# Designing a minibinder against a Rhodoferax nucleotidyltransferase domain protein

The target is a nucleotidyltransferase domain-containing protein from Rhodoferax sp.

Target sequence: MRGLLSSYPQIRLAKVYGSRAKGNYREGSDIDIALDAPDMTFDAYLKLCGELDDLLLPWDIDLTLLSHIDTPDLLEHIERVGQMLWQKPL

Starting binder: NKLSKEERRELAVRIARRYDTLLRKFIKMIARESGGKVSQQELVRLYRRLRRKMIRIIFEALEQ

The predicted pose of the binder on its target:
């Protein structure tokens, strides 16, 4: 996964959040990933989603750009519980 | 020899990847034609659903 993320220079960081591994499979994805990538085009975002699906099958992923989130509660949740998956080197 | 289950899945994914550019163009066409009435989140879900379905159909076709 980190190799795939590093292939997209538009991605500044990626965090894992919101996983309901404690038996809370009510619906939604197995893995929730938030990306800080304000310059990522919609086409690149689609392509990345498909490539992650290929790597993470059978798991269902939810990949969300931080710039697409306009819900303060969700942003606050990600900041509080998000764990760094990958960060672009300086 | 016959393809293993793992080899069939890998082949199905490779075939889906060869057509991914066309699928993404199709999704972008829906975005343009809908005039923004279909959200980006819905478009991403449609793309992933169609892509997964394609892989499953190809995988099942390769079983026989």
């Amino acid at each position: 996964m980190r190799g795939l993320l590093s292939s997209y220079p538009q991605i500044r960081l990626a965090k894992v959040y919101g996983s309901r591994a404690k038996g809370n499979y009510r619906e939604g994805s197995d893995i929730d990933i938030a990306l800080d990538a304000p310059d990522m085009t919609f086409d690149a975002y689609l392509k990345l989603c498909g490539e992650l699906d290929d790597l993470l099958l059978p798991w269902d992923i939810d990949l969300t750009l931080l710039s697409h989130i306009d819900t303060p509660d969700l942003l606050e949740h990600i900041e509080r519980v998000g764990q760094m998956l990958w960060q672009k080197p300086l | 020899n016959k393809l293993s289950k793992e080899e069939r899945r890998e082949l199905a994914v490779r075939i889906a990847r060869r057509y991914d550019t066309l699928l993404r163009k199709f999704i972008k066409m829906i975005a343009r034609e809908s005039g923004g009435k279909v959200s980006q989140q819905e478009l991403v879900r449609l793309y992933r659903r169609l892509r997964r379905k394609m892989i499953r159909i190809i995988f099942e076709a390769l079983e026989q």

All structures and binding effects described here are computed by a model rather than measured.

## Around the target's D43, L46 and G50

Q: How does the starting binder respond to D20N+R24I, both in its helix 1?

A: Predicted affinity decreases. Binder R24 normally lies against target D43, L46 and K47 and forms a salt bridge with D43, while D20 only grazes target K47. The mutant cannot be placed reliably, but isoleucine's inability to form that bridge is a plausible cause.

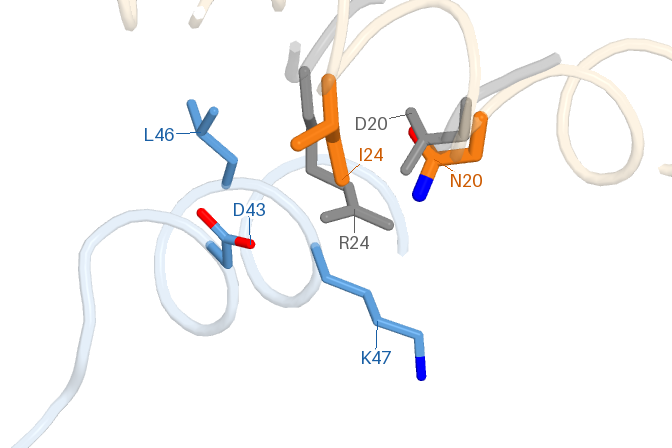
D20N+R24I near target D43, L46 and K47, with old side chains gray, new ones orange and target residues blue. Here and below, any dashes link polar atoms that lie close in one sampled model; only those that persist from model to model count as bonds in the text.

Q: What follows from V44Y+R51N in binder helix 2?

A: The pair is predicted to impair binding severely, leaving the binder's placement uncertain. V44 sits against target F42, Y45 and L46, where tyrosine may be too bulky. R51 hydrogen-bonds to the backbone of target G50 and pairs with target D54, a role that short, neutral asparagine is unlikely to fill.

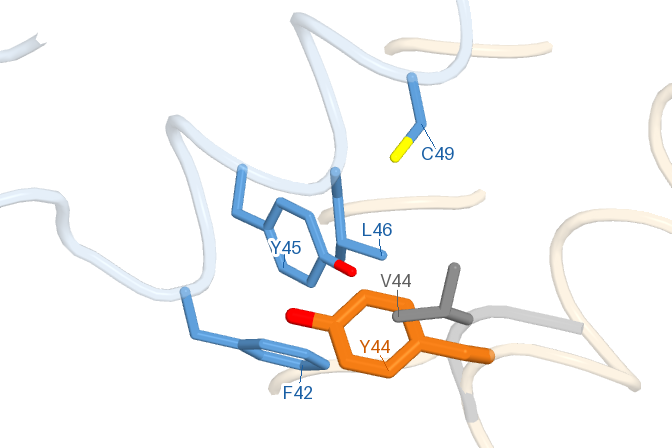
V44Y overlaid on the earlier pose, beside target F42, Y45, L46 and C49.

Q: What about K28Y+Y47M, with a substitution in each binder helix?

A: This mutant is far inferior by the score. Tyrosine lacks the charge that pairs K28 with target D43. Methionine lacks the ring and hydroxyl of Y47, which covers target L46 and G50 and hydrogen-bonds to the L46 backbone. No dependable structure emerges, and either loss could be responsible.

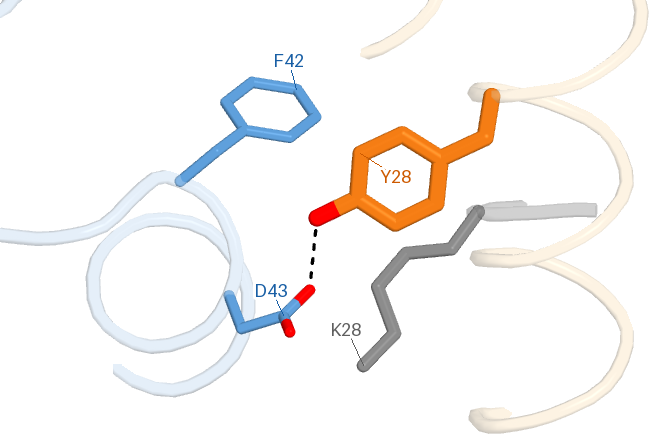
K28Y beside target F42 and D43.

Q: How does K2N+V44A+Y47L, spanning the binder's N-terminal loop and helix 2, fare?

A: It is predicted to diminish binding. K2 has no lasting contact with the target, whereas V44 and Y47 both touch target L46. Shrinking them together may leave that hydrophobic surface poorly covered, although the new contacts cannot be established.

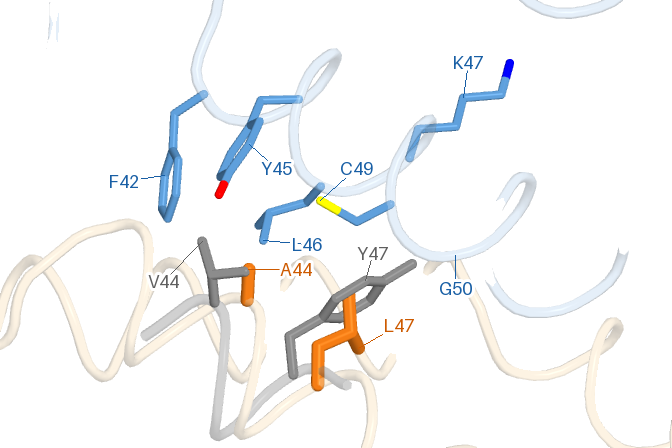
V44A+Y47L among target F42, Y45, L46 and G50.

## The target's F42 and H68, and the acidic patch at D54

Q: What is the effect of V13I+Q40K+V44A, spread over both binder helices?

A: Predicted affinity increases, and this mutant becomes the running best. I13 rests on target D54 as valine did. K40 keeps the contact with target F42 and lies against target H68 in place of glutamine's hydrogen bond. A44 retains only target Y45, and binder R52 loses its bridge to target D60.

These contacts do not clearly explain the gain, and no single substitution can take the credit. Still, V44A is tolerated here, which casts suspicion on Y47L in the previous mutant.

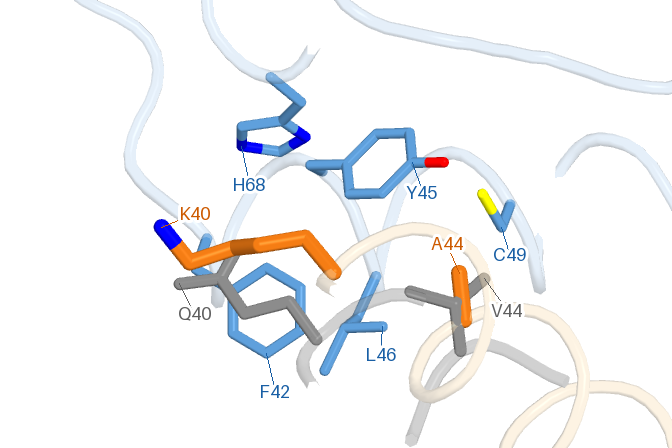
Q40K+V44A with target F42, Y45, L46 and H68.

Q: What happens when R17M+I27M+R45Q is added to this running best?

A: The substitutions are predicted to destabilize the complex greatly, and no trustworthy pose results. In binder helix 1, R17 bridges to target D54 and I27 touches target F42 and L46. In helix 2, R45 bridges to target D62 but also lies near the like charge of target R26. Removing both arginines probably weakens attraction to this acidic surface.

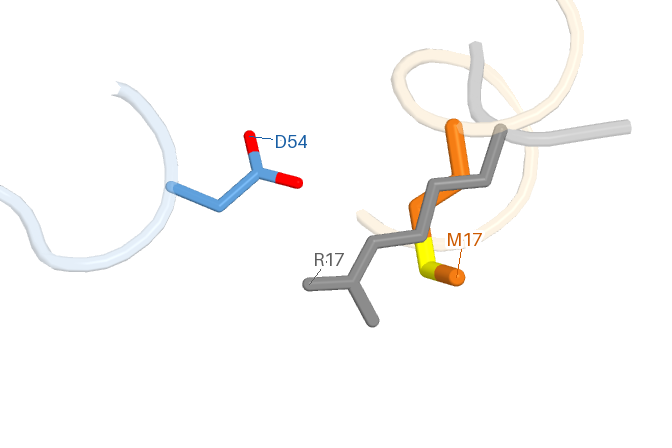
R17M superimposed on the earlier pose, next to target D54.

Q: How does the binder fare with E6A+I13V+K40E?

A: It is inferior by the score. Position 6 makes no steady contact either way, and the restored V13 only brushes target D54. E40 still touches target F42 and H68, even adding a hydrogen bond to H68, which binder Q41 now also meets. Looser packing at position 13, or an acid replacing a base near an acidic target, may outweigh those gains.

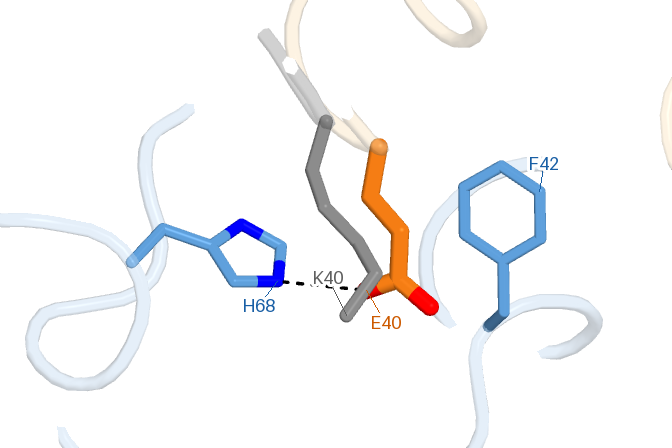
K40E beside target F42 and H68.

Q: What does rearranging the binder's positive charges with I13R+R51T+I55K do?

A: Predicted affinity decreases sharply. R13 gives up isoleucine's contact with target D54. T51 loses arginine's hold on target G50 and D54 and merely skims target D53. Binder R17 also loses its salt bridge, and R24 its packing against target D43. K55 in helix 2 does pair with target D54, but a nearby charge apparently cannot replace the original arrangement.

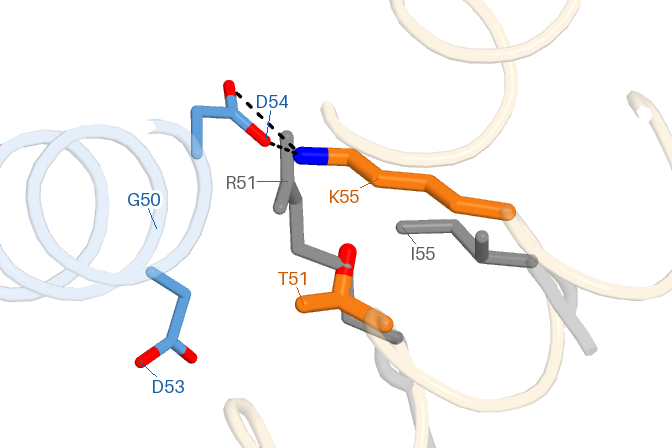
R51T+I55K with target G50, D53 and D54.

## The binder's ends

Q: What comes of N1S+E63A, at opposite ends of the binder?

A: The pair is predicted to improve binding and is carried forward in the running best. Neither position 1, in a loop, nor position 63, at the end of helix 2, engages the target steadily before or after. The contacts offer no explanation.

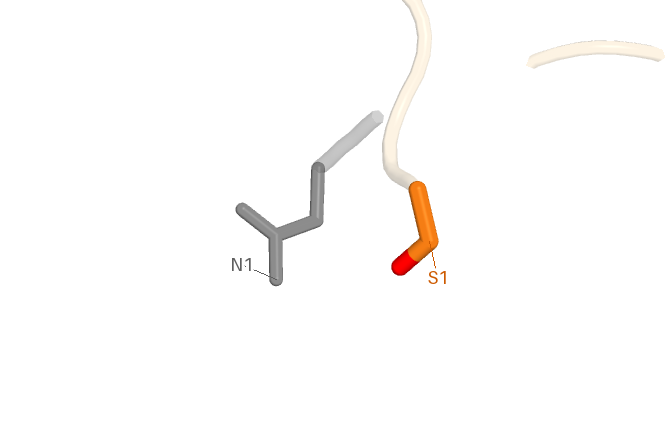
N1S, with the old binder laid onto the new pose and no target residue close enough to draw.

## The binder face along the target helix

Q: How does K40I+R51D in binder helix 2 compare with the running best?

A: It is far inferior by the score and has no reliable pose. Aspartate puts a negative charge where R51 paired with target D54, so repulsion is a likely contributor. Isoleucine may also fit target F42 and H68 differently from K40, and the effects cannot be separated.

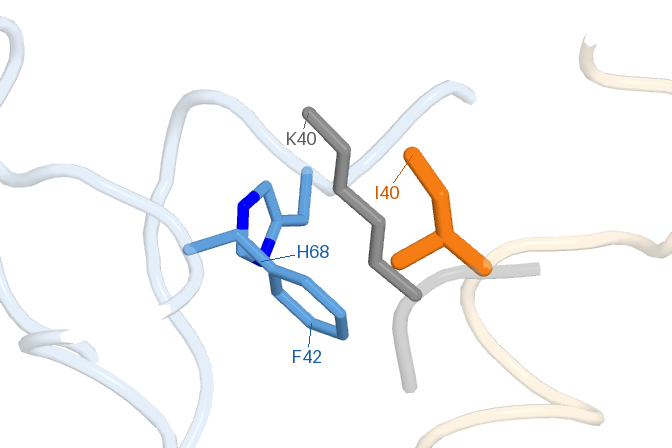
K40I overlaid on the earlier pose, near target F42 and H68.

Q: What results from R24K+R48K, which swaps arginine for lysine in each binder helix?

A: The swaps are predicted to diminish binding greatly. K24 still lies on target L46 and K47, but trades the salt bridge with target D43 for a backbone hydrogen bond. K48 keeps its contacts with target C49 and the I61 backbone, yet loses the bridge to target D53.

Nearby, binder K28 and Y47 lose packing against target D43 and G50 respectively, while R52 gains some against target D53. Since charge is unchanged, arginine's reach and broad guanidinium group seem to matter at one or both sites.

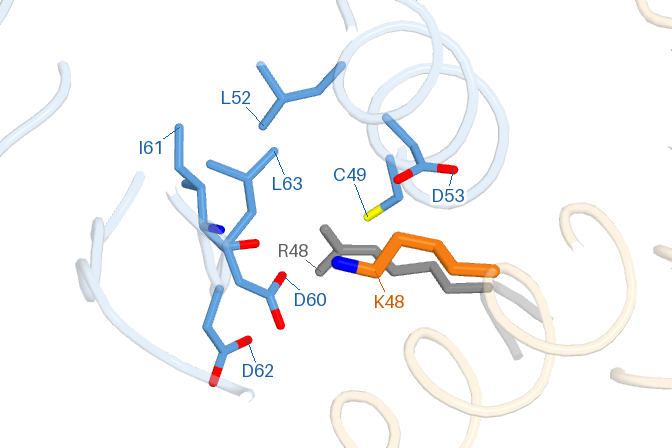
R48K with target residues including C49, D53 and I61.

Q: How is binding affected by R45H+Y47I+R51D, all in binder helix 2?

A: Predicted affinity decreases steeply, and the bound geometry is unresolved. In the running best, R45 only grazes target D62. The likelier causes are removing the Y47 ring from target L46 and G50 and again placing an acid opposite target D54.

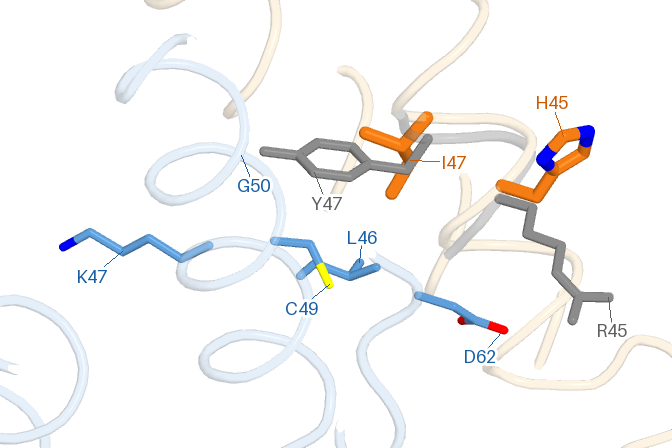
R45H+Y47I laid onto the earlier pose, with target L46, G50 and D62.

Q: What if the binder carries R24E+Y47E?

A: This mutant is predicted to destabilize the complex severely. Its contacts cannot be assigned, but chemistry suggests a reason. E24 would face target D43, the acid that arginine paired with, and E47 would bring a charge onto target L46 and G50, where an aromatic ring lay.

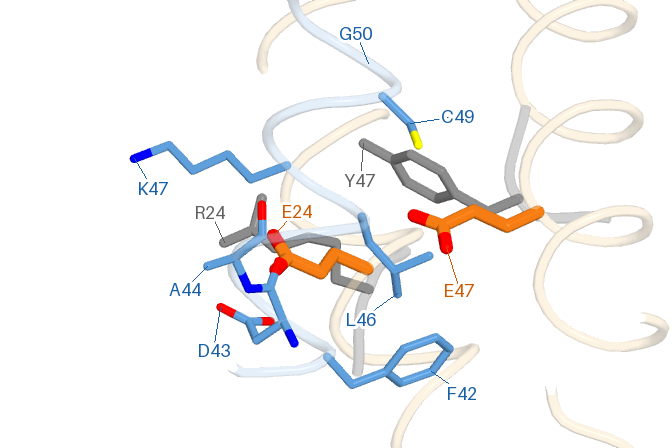
R24E+Y47E on the earlier pose, near target D43, L46, K47 and G50.

Q: Where does K40L+L43M, early in binder helix 2, leave the design?

A: Predicted affinity is essentially unchanged, and the running best stays. L40 touches target F42 and H68 just as lysine does, suggesting that a hydrocarbon chain can serve here without a charge. M43 meets target F42 more lightly than leucine, at no evident net cost.

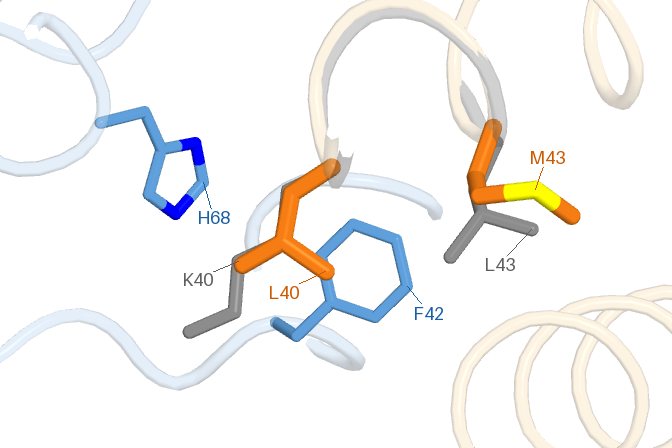
K40L+L43M beside target F42 and H68.

Q: And what does R17S+K40H do to the binder?

A: It is predicted to impair binding greatly. Serine scarcely reaches target D54, with which R17 formed a salt bridge. H40 keeps target F42 and H68 and adds a hydrogen bond to the latter, while binder R48 gains a bridge to target D60. Losing R17 is the likelier cause, though it is not tested alone.

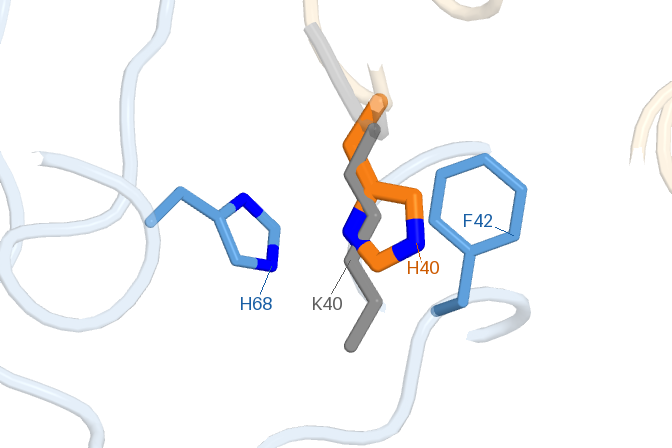
K40H next to target F42 and H68.

Q: How does I27L+K28R in binder helix 1 perform?

A: The mutant is inferior by the score. L27 makes only glancing contact with target F42 and L46, where isoleucine sat closely. R28 preserves the bridge to target D43 but loses lysine's contact with F42, and binder Y47 slips off target G50. This hydrophobic patch appears sensitive to side-chain shape.

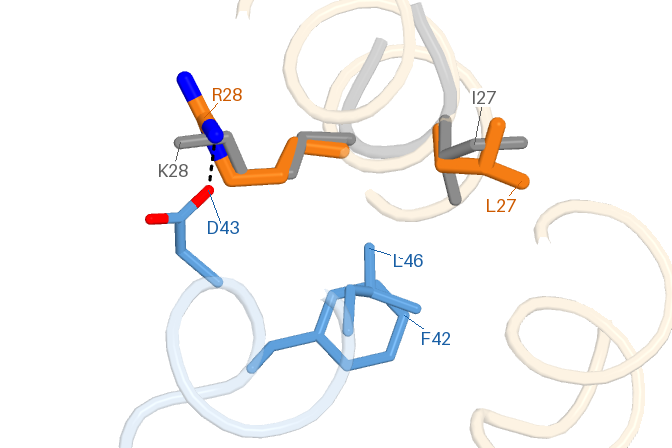
I27L+K28R with target F42, D43 and L46.

Q: What is the outcome of binder substitutions R24E+K28P+R51N?

A: Predicted affinity decreases by a wide margin, with no credible pose. The substitutions remove the positive charges that pair R24 and K28 with target D43, and R51 with target D54. Proline may additionally distort helix 1 where it meets the target.

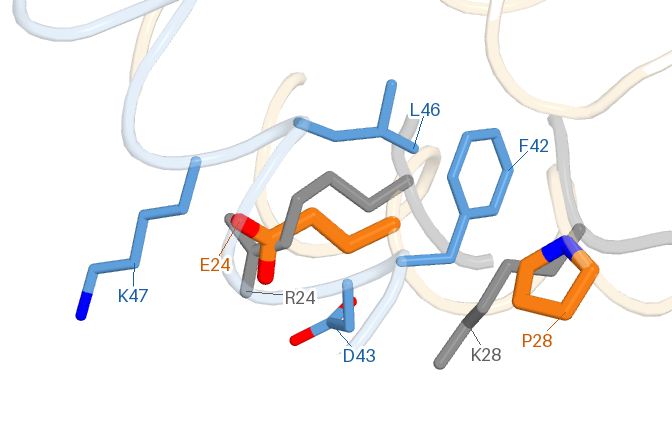
R24E+K28P superimposed on the earlier pose, by target F42, D43, L46 and K47.

## The outer side of binder helix 1

Q: What happens with L22P+M29Q?

A: The pair is predicted to boost binding and joins the running best. Neither binder position has a persistent target contact before or after, while K28 and Y47 lose packing against target D43 and G50 respectively. The contacts do not account for the gain, and since proline usually strains a helix, it makes a poor general rule.

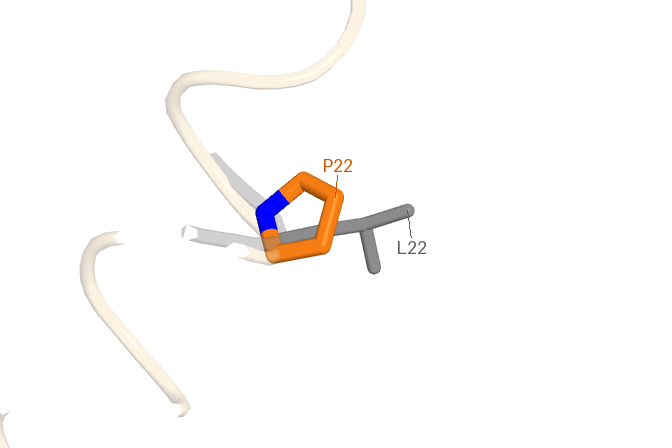
L22P, with no target residue near enough to be drawn.

## Binder helix 2, from target H68 to D53

Q: How does K40R+Y47K+R52V compare with the running best?

A: It is predicted to destabilize the complex greatly, and its placement is uncertain. Lysine brings a charge to where Y47 covers target L46, and valine cannot keep R52's bridge to target D53. Arginine might also fit target F42 and H68 less well than K40.

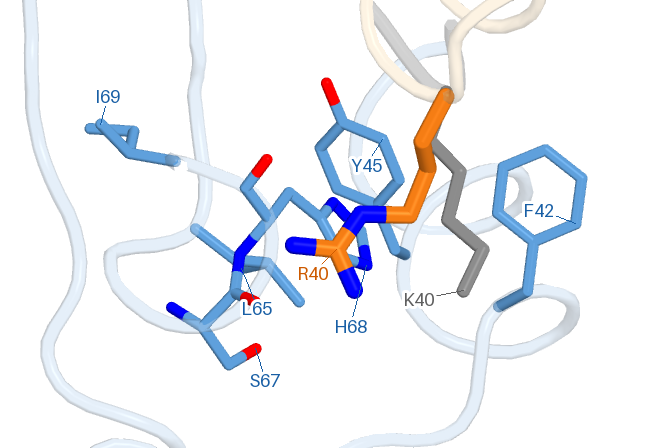
K40R laid onto the earlier pose, near target F42, Y45, H68 and I69.

## The whole interface

The overall best design carries N1S+V13I+L22P+M29Q+Q40K+V44A+E63A. It is far superior to the start by the score, and its interface is predicted with confidence.

Final binder: SKLSKEERRELAIRIARRYDTPLRKFIKQIARESGGKVSKQELARLYRRLRRKMIRIIFEALAQ

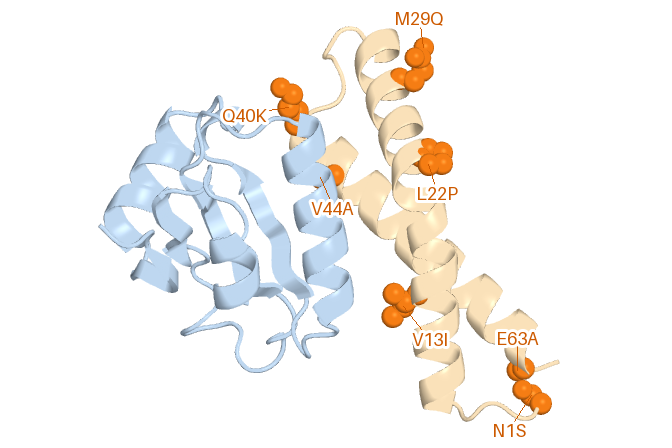
The final complex, with the target pale blue, the binder pale orange and side chains that differ from the start as orange spheres.

The predictions favor a binder that meets this target's acids with long, positive side chains. Binder R24 and K28 pair with target D43, R17 and R51 with target D54, and R48 and R52 with target D53. R48 and R51 also hydrogen-bond to the target backbone, at I61 and G50 respectively.

Among these charges, the predictions favor close hydrophobic packing: binder I27 on target F42 and L46, L43 on target F42, a small A44 on target Y45, and aromatic Y47 on target L46. Position 40 appears to accept lysine or leucine against target F42 and H68. At the edges, binder R9 and I13 rest on target L56, while Q41 touches target T64 and hydrogen-bonds to the H68 backbone.

Because substitutions always come in groups, each single-position preference is an inference. With that caution, the predictions favor avoiding acids opposite target D43 or D54, neutral replacements for binder R17, R24 or R51, lysine at both 24 and 48, and loss of the Y47 ring.